The target is profilin, a small actin-binding protein, here from a neopterygian fish. Its site is a patch of strands bordered by loops and a helix, and a 63-residue minibinder lays two helices against it.

Target sequence: MSWDSYIDSLMAEGDVEDAAIVGCESGQESVWAASKGGLFATITQAETRALVSKDRSGLFAGGCTIAGMKCTVLRDALNSDGQNTMDIRTKASDKMPDTYCICVGKSHKGLVFLRGRKDTHGGKLNSKIFPIIEHLRKSGY

Starting binder: SREKKIEEILKQLIQIENEIIYYIKLLVYESGKMSKIEIKEKKETLIDKFYLFEHFMEKLKKA

Predicted structure:
Amino acid sequence: MSWDSYIDSLMAEGDVEDAAIVGCESGQESVWAASKGGLFATITQAETRALVSKDRSGLFAGGCTIAGMKCTVLRDALNSDGQNTMDIRTKASDKMPDTYCICVGKSHKGLVFLRGRKDTHGGKLNSKIFPIIEHLRKSGY
Amino acid sequence: SREKKIEEILKQLIQIENEIIYYIKLLVYESGKMSKIEIKEKKETLIDKFYLFEHFMEKLKKA
């Protein structure tokens, strides 16, 4: 299955408006695939590196940045075996007054990012991302 | 294992519960010191945490 096929599958339901798969191995951080017209194609090497950092102590107080969007971290188990997911909500800004849920899942080599439509709350995106992460990990990815 | 899966779900529920309690106390006792935007953001975060708690409770029931 190609990376673009994973994006198509994640986008098939109307609840997901942006998706990306991003390599997270040190020195090889890059976007492998992303939905067209979304912002996740612009996720940077620095943003990826910060999200997978072993030091998690500042995430709840300081938040994170994804595709240039400042975010609040709602739940962090990205580096926890058996979970490997993180739930996030974007912060409102003058350029983007609406806020959105993001879920991030971590495989061995990559991150999967999902952003829901405006009215999506935490949990829905987690349900979609968890089986994808399990599948990738079983495949060595 | 099923046992390790349940343990991880319980860890998530405990973390979320602690955050819910923290945000309720913040909104009840500290809101007078916050801007309208800050209060709105904290309320939105609290609502998200209730939905996340529900999500992990459903995972626990199915485990």
């Amino acid at each position: 299955m190609s990376w673009d096929s994973y994006i198509d599958s994640l986008m098939a339901e109307g609840d997901v408006e942006d998706a990306a798969i991003v390599g997270c191995e040190s020195g090889q951080e890059s976007v492998w695939a992303a939905s067209k017209g979304g912002l996740f194609a612009t996720i940077t090497q620095a943003e990826t590196r910060a999200l997978v950092s072993k030091d998690r102590s500042g995430l709840f107080a300081g938040g994170c940045t994804i595709a240039g969007m400042k975010c609040t971290v709602l739940r962090d188990a990205l580096n926890s075996d058996g979970q490997n997911t993180m739930d996030i909500r974007t912060k409102a800004s003058d350029k983007m007054p609406d806020t959105y849920c993001i879920c991030v899942g971590k495989s061995h080599k990559g991150l999967v990012f999902l952003r829901g439509r405006k009215d999506t709350h935490g949990g829905k995106l987690n349900s979609k991302i968890f089986p994808i992460i399990e599948h990738l990990r079983k495949s060595g990815y | 294992s099923r046992e390790k899966k349940i343990e991880e779900i319980l860890k998530q529920l405990i973390q979320i519960e602690n955050e819910i309690i923290y945000y309720i106390k913040l909104l009840v006792y500290e809101s007078g010191k916050m801007s309208k935007i800050e209060i709105k953001e904290k309320k939105e975060t609290l609502i998200d945490k209730f939905y996340l708690f529900e999500h992990f409770m459903e995972k626990l029931k199915k485990a």

The binder's first helix meets target R75 and Q83. Its second covers target L74, forms salt bridges with target R89, and runs past the target's H121–G123 loop to N126 and S127. Every structure and binding effect here is computed, not measured. Each mutant is built from and compared with the template, the best design so far.

## Mutant 1

The binder is altered by E8N, T45W and K59V. Its predicted grip is thereby loosened. Binder N8 trades contact with target Q83 for a hydrogen bond to the target's D81 backbone, and binder V59 has no lasting partner. Binder W45 reaches target T72 as well as L74, but binder L52 leaves that leucine, perhaps displaced by the bulky ring.

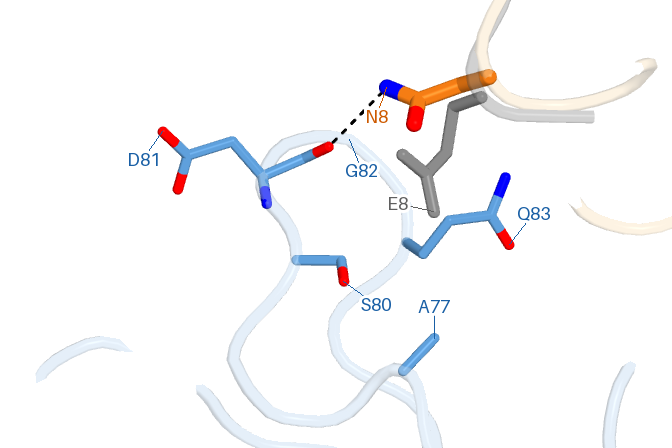
E8N beside target D81 and Q83, with the old side chain gray, the new one orange and target residues blue. Only one of the repeated predictions is pictured each time, with dashes for its possible hydrogen bonds; the text goes by what most predictions agree on, which may be fewer bonds.

## Mutant 2

Taken together, Y51I and F56W appear binding-neutral in the model, so the template stays. Binder I51 still rests on target H121, and the larger W56 spans target R75 and Q83. Binder H55 loses its hold on target N126, which may cancel any gain.

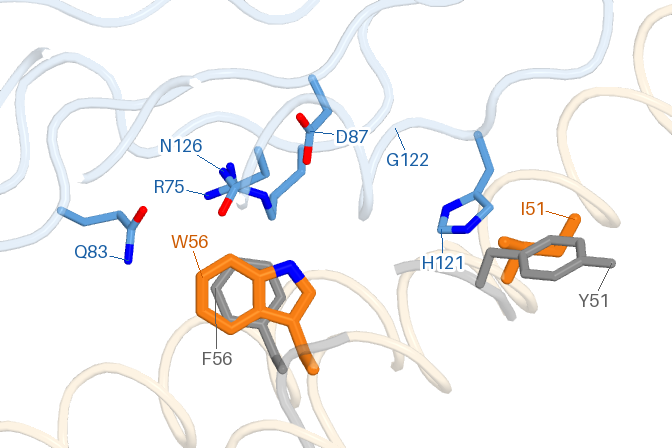
F56W and Y51I near target R75, Q83 and H121.

## Mutant 3

Should I47R and L52F be adopted, the target is expected to be held more weakly. Binder R47 finds no stable partner. Binder F52 keeps target D87 and G122 but loses L74, while binder I16 and H55 also shed contacts. A rigid ring may fit here less well than branched leucine.

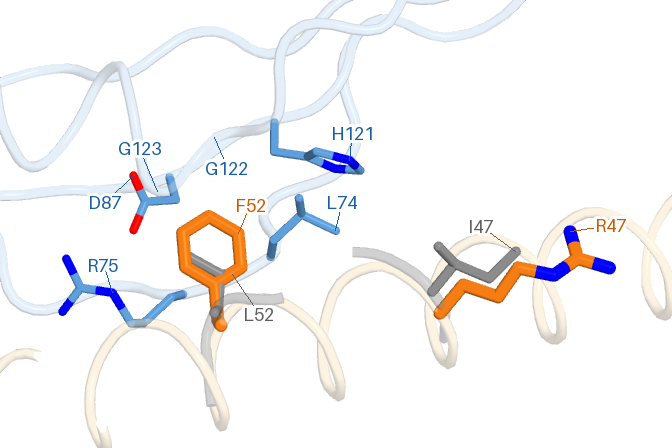
L52F and I47R with target L74, D87, H121 and G122.

## Mutant 4

The first helix is altered by Q12S and E19Q, and the predicted grip tightens. The small binder S12 keeps the hydrogen bond to target R75 and now nestles against it. Where binder E19 had no regular partner, Q19 touches target F60 and L74 and hydrogen-bonds to the latter's backbone. A neutral amide probably suits these nonpolar neighbors better than a charge. Binder Q15 also engages target F60 and D76. Both edits enter the template.

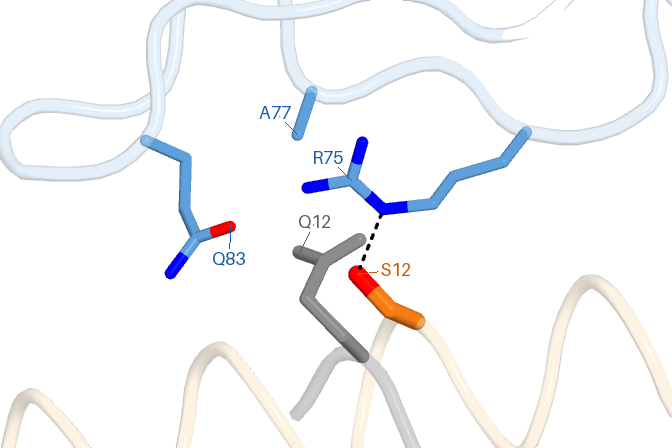
Q12S beside target R75, A77 and Q83.

## Mutant 5

Taken on its own, H55R appears to leave predicted binding about the same, and it is not kept. Like histidine, binder R55 lies against target G123 and S127 and hydrogen-bonds to N126, which suggests that the ring itself is dispensable.

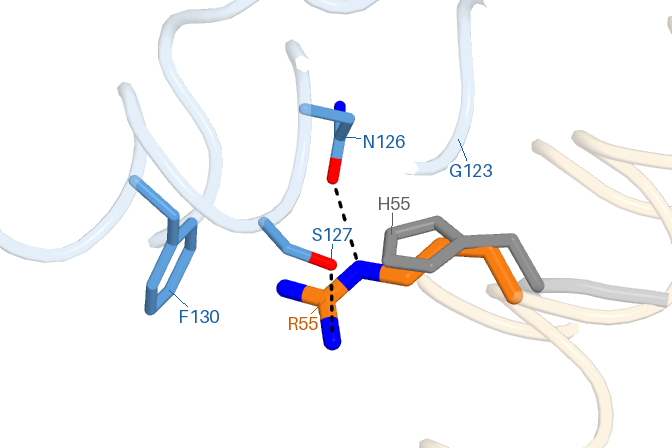
H55R beside target G123, N126 and S127.

## Mutant 6

Should E8R, I9A and E44Q be adopted, a weaker hold is predicted. Binder R8 touches target G82 and Q83 but lacks the glutamate's hydrogen bond to target S80, while binder position 9 remains peripheral. Binder Q44 exchanges a hydrogen bond to target T99 for contact with R89, and binder E41 leaves target K91 and T99. These scattered losses may add up.

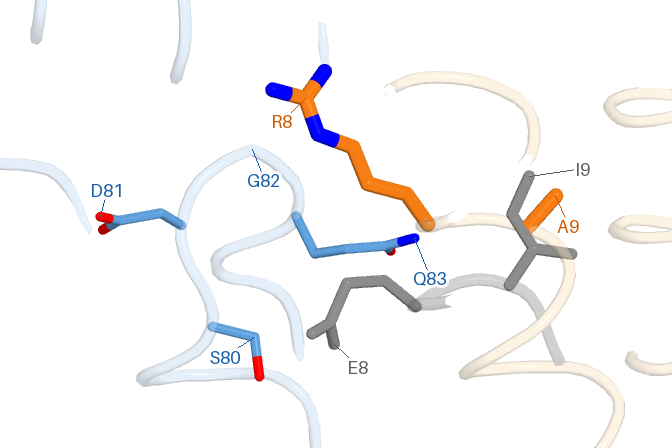
E8R and I9A near target S80, G82 and Q83.

## Mutant 7

The binder is altered by H55G. Its modelled grip is thereby greatly loosened. Without a side chain, this position gives up target G123 and S127 and the hydrogen bond to N126. The single edit shows that the position matters, although glycine's tendency to destabilize helices may contribute.

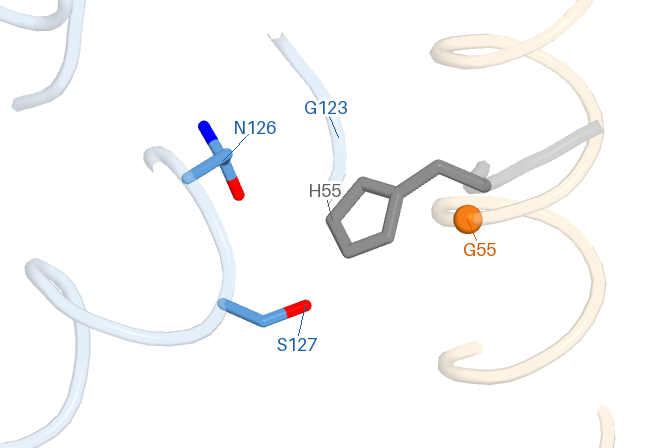
H55G facing target G123, N126 and S127.

## Mutant 8

Taken together, Q15Y, H55T and F56E appear to disfavor predicted binding strongly. Binder Y15 abandons target F60 and D76 for R75, and the short T55 reaches only target G123. Binder E56 gains a salt bridge with target R75, evidently too little compensation. The lost reach at binder position 55 echoes the glycine mutant, though its share cannot be separated.

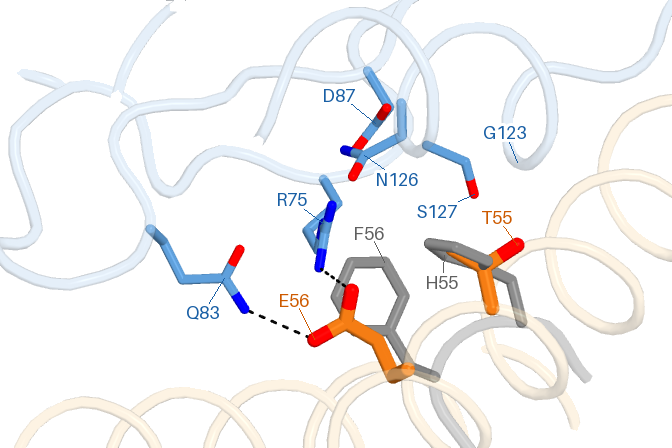
H55T and F56E with target R75, Q83, G123 and N126.

## Mutant 9

Should E8L and S12W be adopted, the target is expected to be held far more weakly. The edits remove hydrogen bonds to target S80 and R75, respectively. Binder W12 spreads over target R75, A77 and Q83, while binder I16 loses that arginine. Nonpolar bulk seems a poor substitute for these polar links.

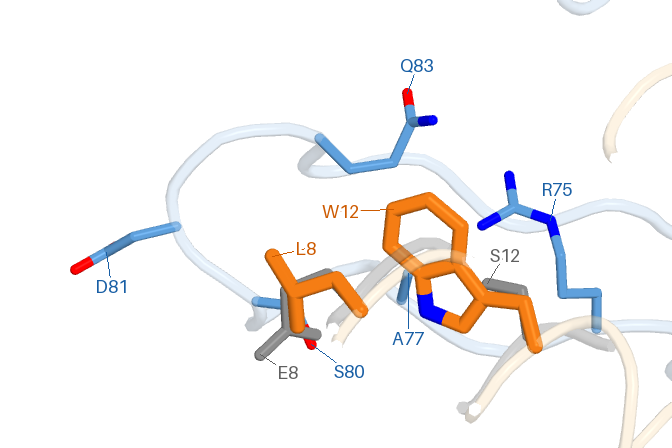
S12W and E8L near target R75, A77, S80 and Q83.

## Mutant 10

The binder is altered by S12Y, Y23Q and Y51Q, and its predicted grip loosens sharply. The model cannot place this mutant reliably, so no new contacts can explain the result. Crowding where binder S12 met target R75 is one possibility; removing the ring that lay on target H121 is another.

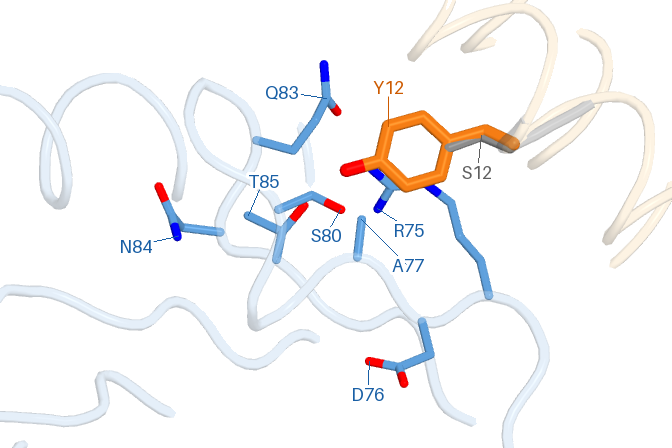
S12Y, laid onto the template's pose, near target R75, A77 and Q83.

## Mutant 11

Taken on its own, I37L appears to favor binding in the model, and it joins the template. On the binder's second helix, I37 touched only target A92, whereas L37 also reaches S93 and P97 in that loop. Binder K40 gains a hydrogen bond to the target's P97 backbone. The two side chains are the same size, so the benefit probably comes from shape.

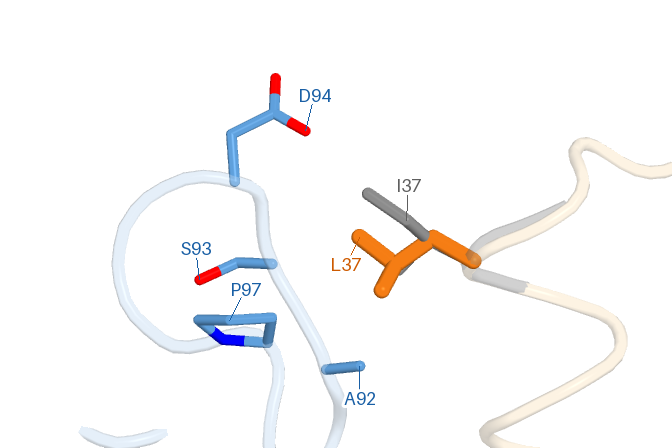
I37L beside target A92, S93 and P97.

## Mutant 12

Should E8N, Y23F and K49L be adopted, a tighter hold is predicted, and all three are carried forward. Binder N8 bonds to the target's D81 backbone, this time keeping target Q83. Binder F23 settles on target T72, which tyrosine only grazed. Binder L49 retains contact with target L74, plausibly a better match than charged lysine. E8N also featured in the unfavorable first mutant, so its own effect is unclear.

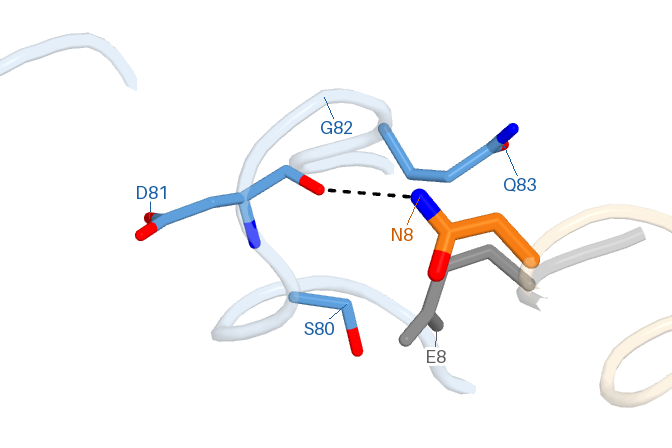
E8N with target S80, D81, G82 and Q83.

## Mutant 13

The binder is altered by E41I, H55Q and F56H. Its computed grip is thereby greatly loosened. Binder I41 keeps target T99 but loses K91 and A92, and binder L37 slips off target A92 and S93. Binder Q55 bonds to target G123 and S127 instead of N126, while binder H56 adds a hydrogen bond to target R75. Disturbing both ends of the second helix probably outweighs the new bonds.

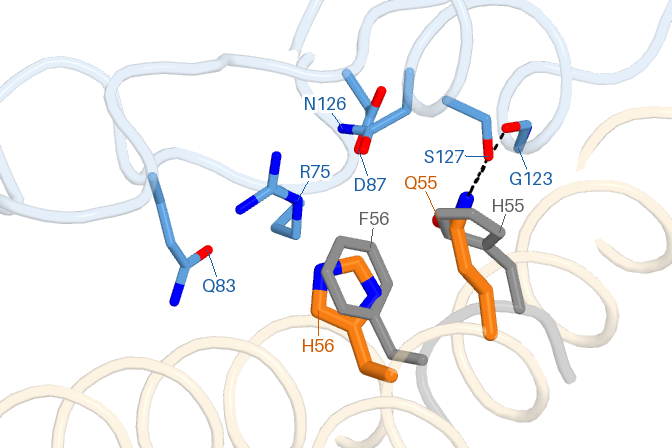
H55Q and F56H near target R75, G123, N126 and S127.

## Mutant 14

As a pair, I16Y and E41Q appear to disfavor predicted binding. Binder Y16 adds hydrogen bonds to target R75 and D87. Binder Q41 keeps the glutamate's packing but loses its bond to the target's A92 backbone. That loss, or the cost of burying a hydroxyl, may matter, but the contacts do not settle it.

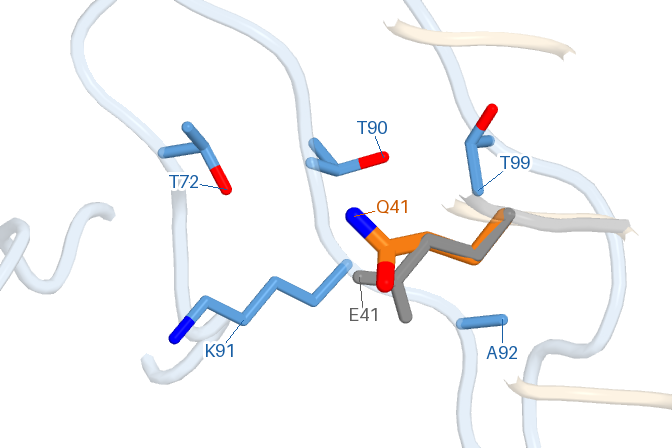
E41Q beside target K91, A92 and T99.

## Mutant 15

Should T45N be adopted, the target is expected to be held about equally tightly, so the template stands. Binder N45 leans on target L74, which threonine only brushed, but binder F23 loses target T72. The gains and losses seem to balance.

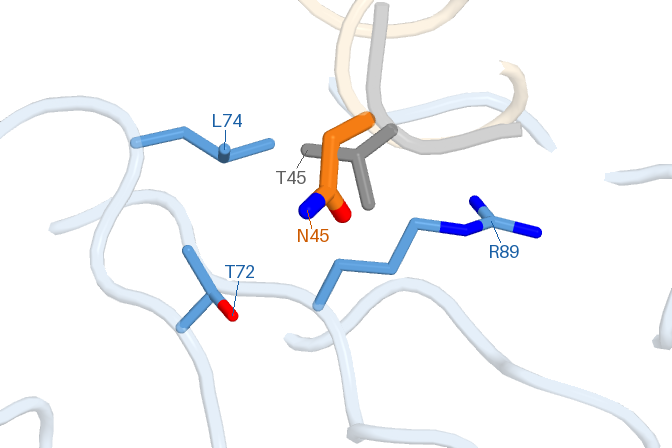
T45N among target T72, L74 and R89.

## Mutant 16

The binder is altered by S12E, E41S and K59Y, and its predicted grip loosens. Binder E12 forms a salt bridge with target R75, but binder N8 lets go of target D81 and Q83. The short binder S41 keeps the bond to target A92 while losing its packing, and binder Y59 only skims target S127. The new charge pair apparently cannot repay those losses.

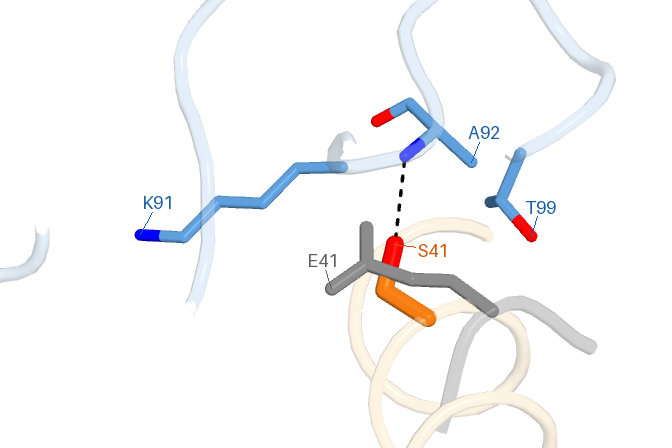
E41S facing target K91, A92 and T99.

## What this profilin wants from a binder

The best design is mutant 12, which carries E8N, Q12S, E19Q, Y23F, I37L and K49L. Its interface is modelled with confidence, and it is predicted to bind far better than the start.

Final binder: SREKKIENILKSLIQIENQIIYFIKLLVYESGKMSKLEIKEKKETLIDLFYLFEHFMEKLKKA

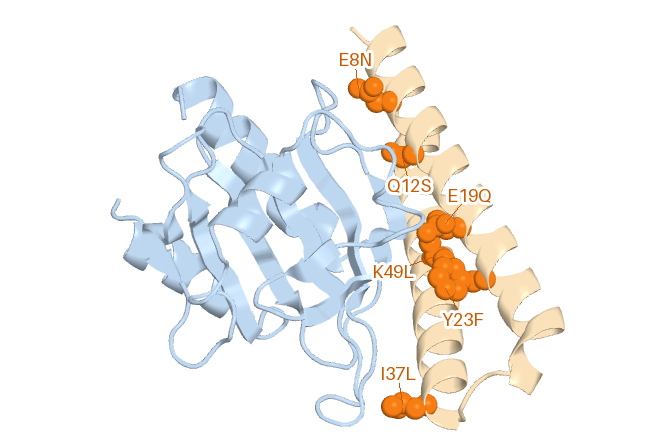
The final complex, with the target pale blue, the binder pale orange and side chains that differ from the start as orange spheres.

On the binder's first helix, the predictions favor a small polar residue at 12 beside target R75 and a neutral amide at 19 near target F60, although these two were introduced together. Binder N8 and Q15 add hydrogen bonds to the target's backbone, while binder I16 and F23 rest on target R75 and T72.

On the second helix, they favor leucine at 37 and glutamate at 41 against the target's A92 loop, and leucines at 49 and 52 over target L74. Binder position 55 is best served by a side chain that reaches and hydrogen-bonds to target N126, as histidine and arginine do. Binder Y51 and F56 cover target H121 and R75, and isoleucine and tryptophan together serve about as well there. Binder D48 pairs with target R89, but no mutant tests it.

The predictions argue against glycine at binder position 55 and, less directly because other edits came along, against large rings at 12 or replacing the glutamate at 41. They also caution against gaining a hydrogen bond or salt bridge at the expense of contacts already in place.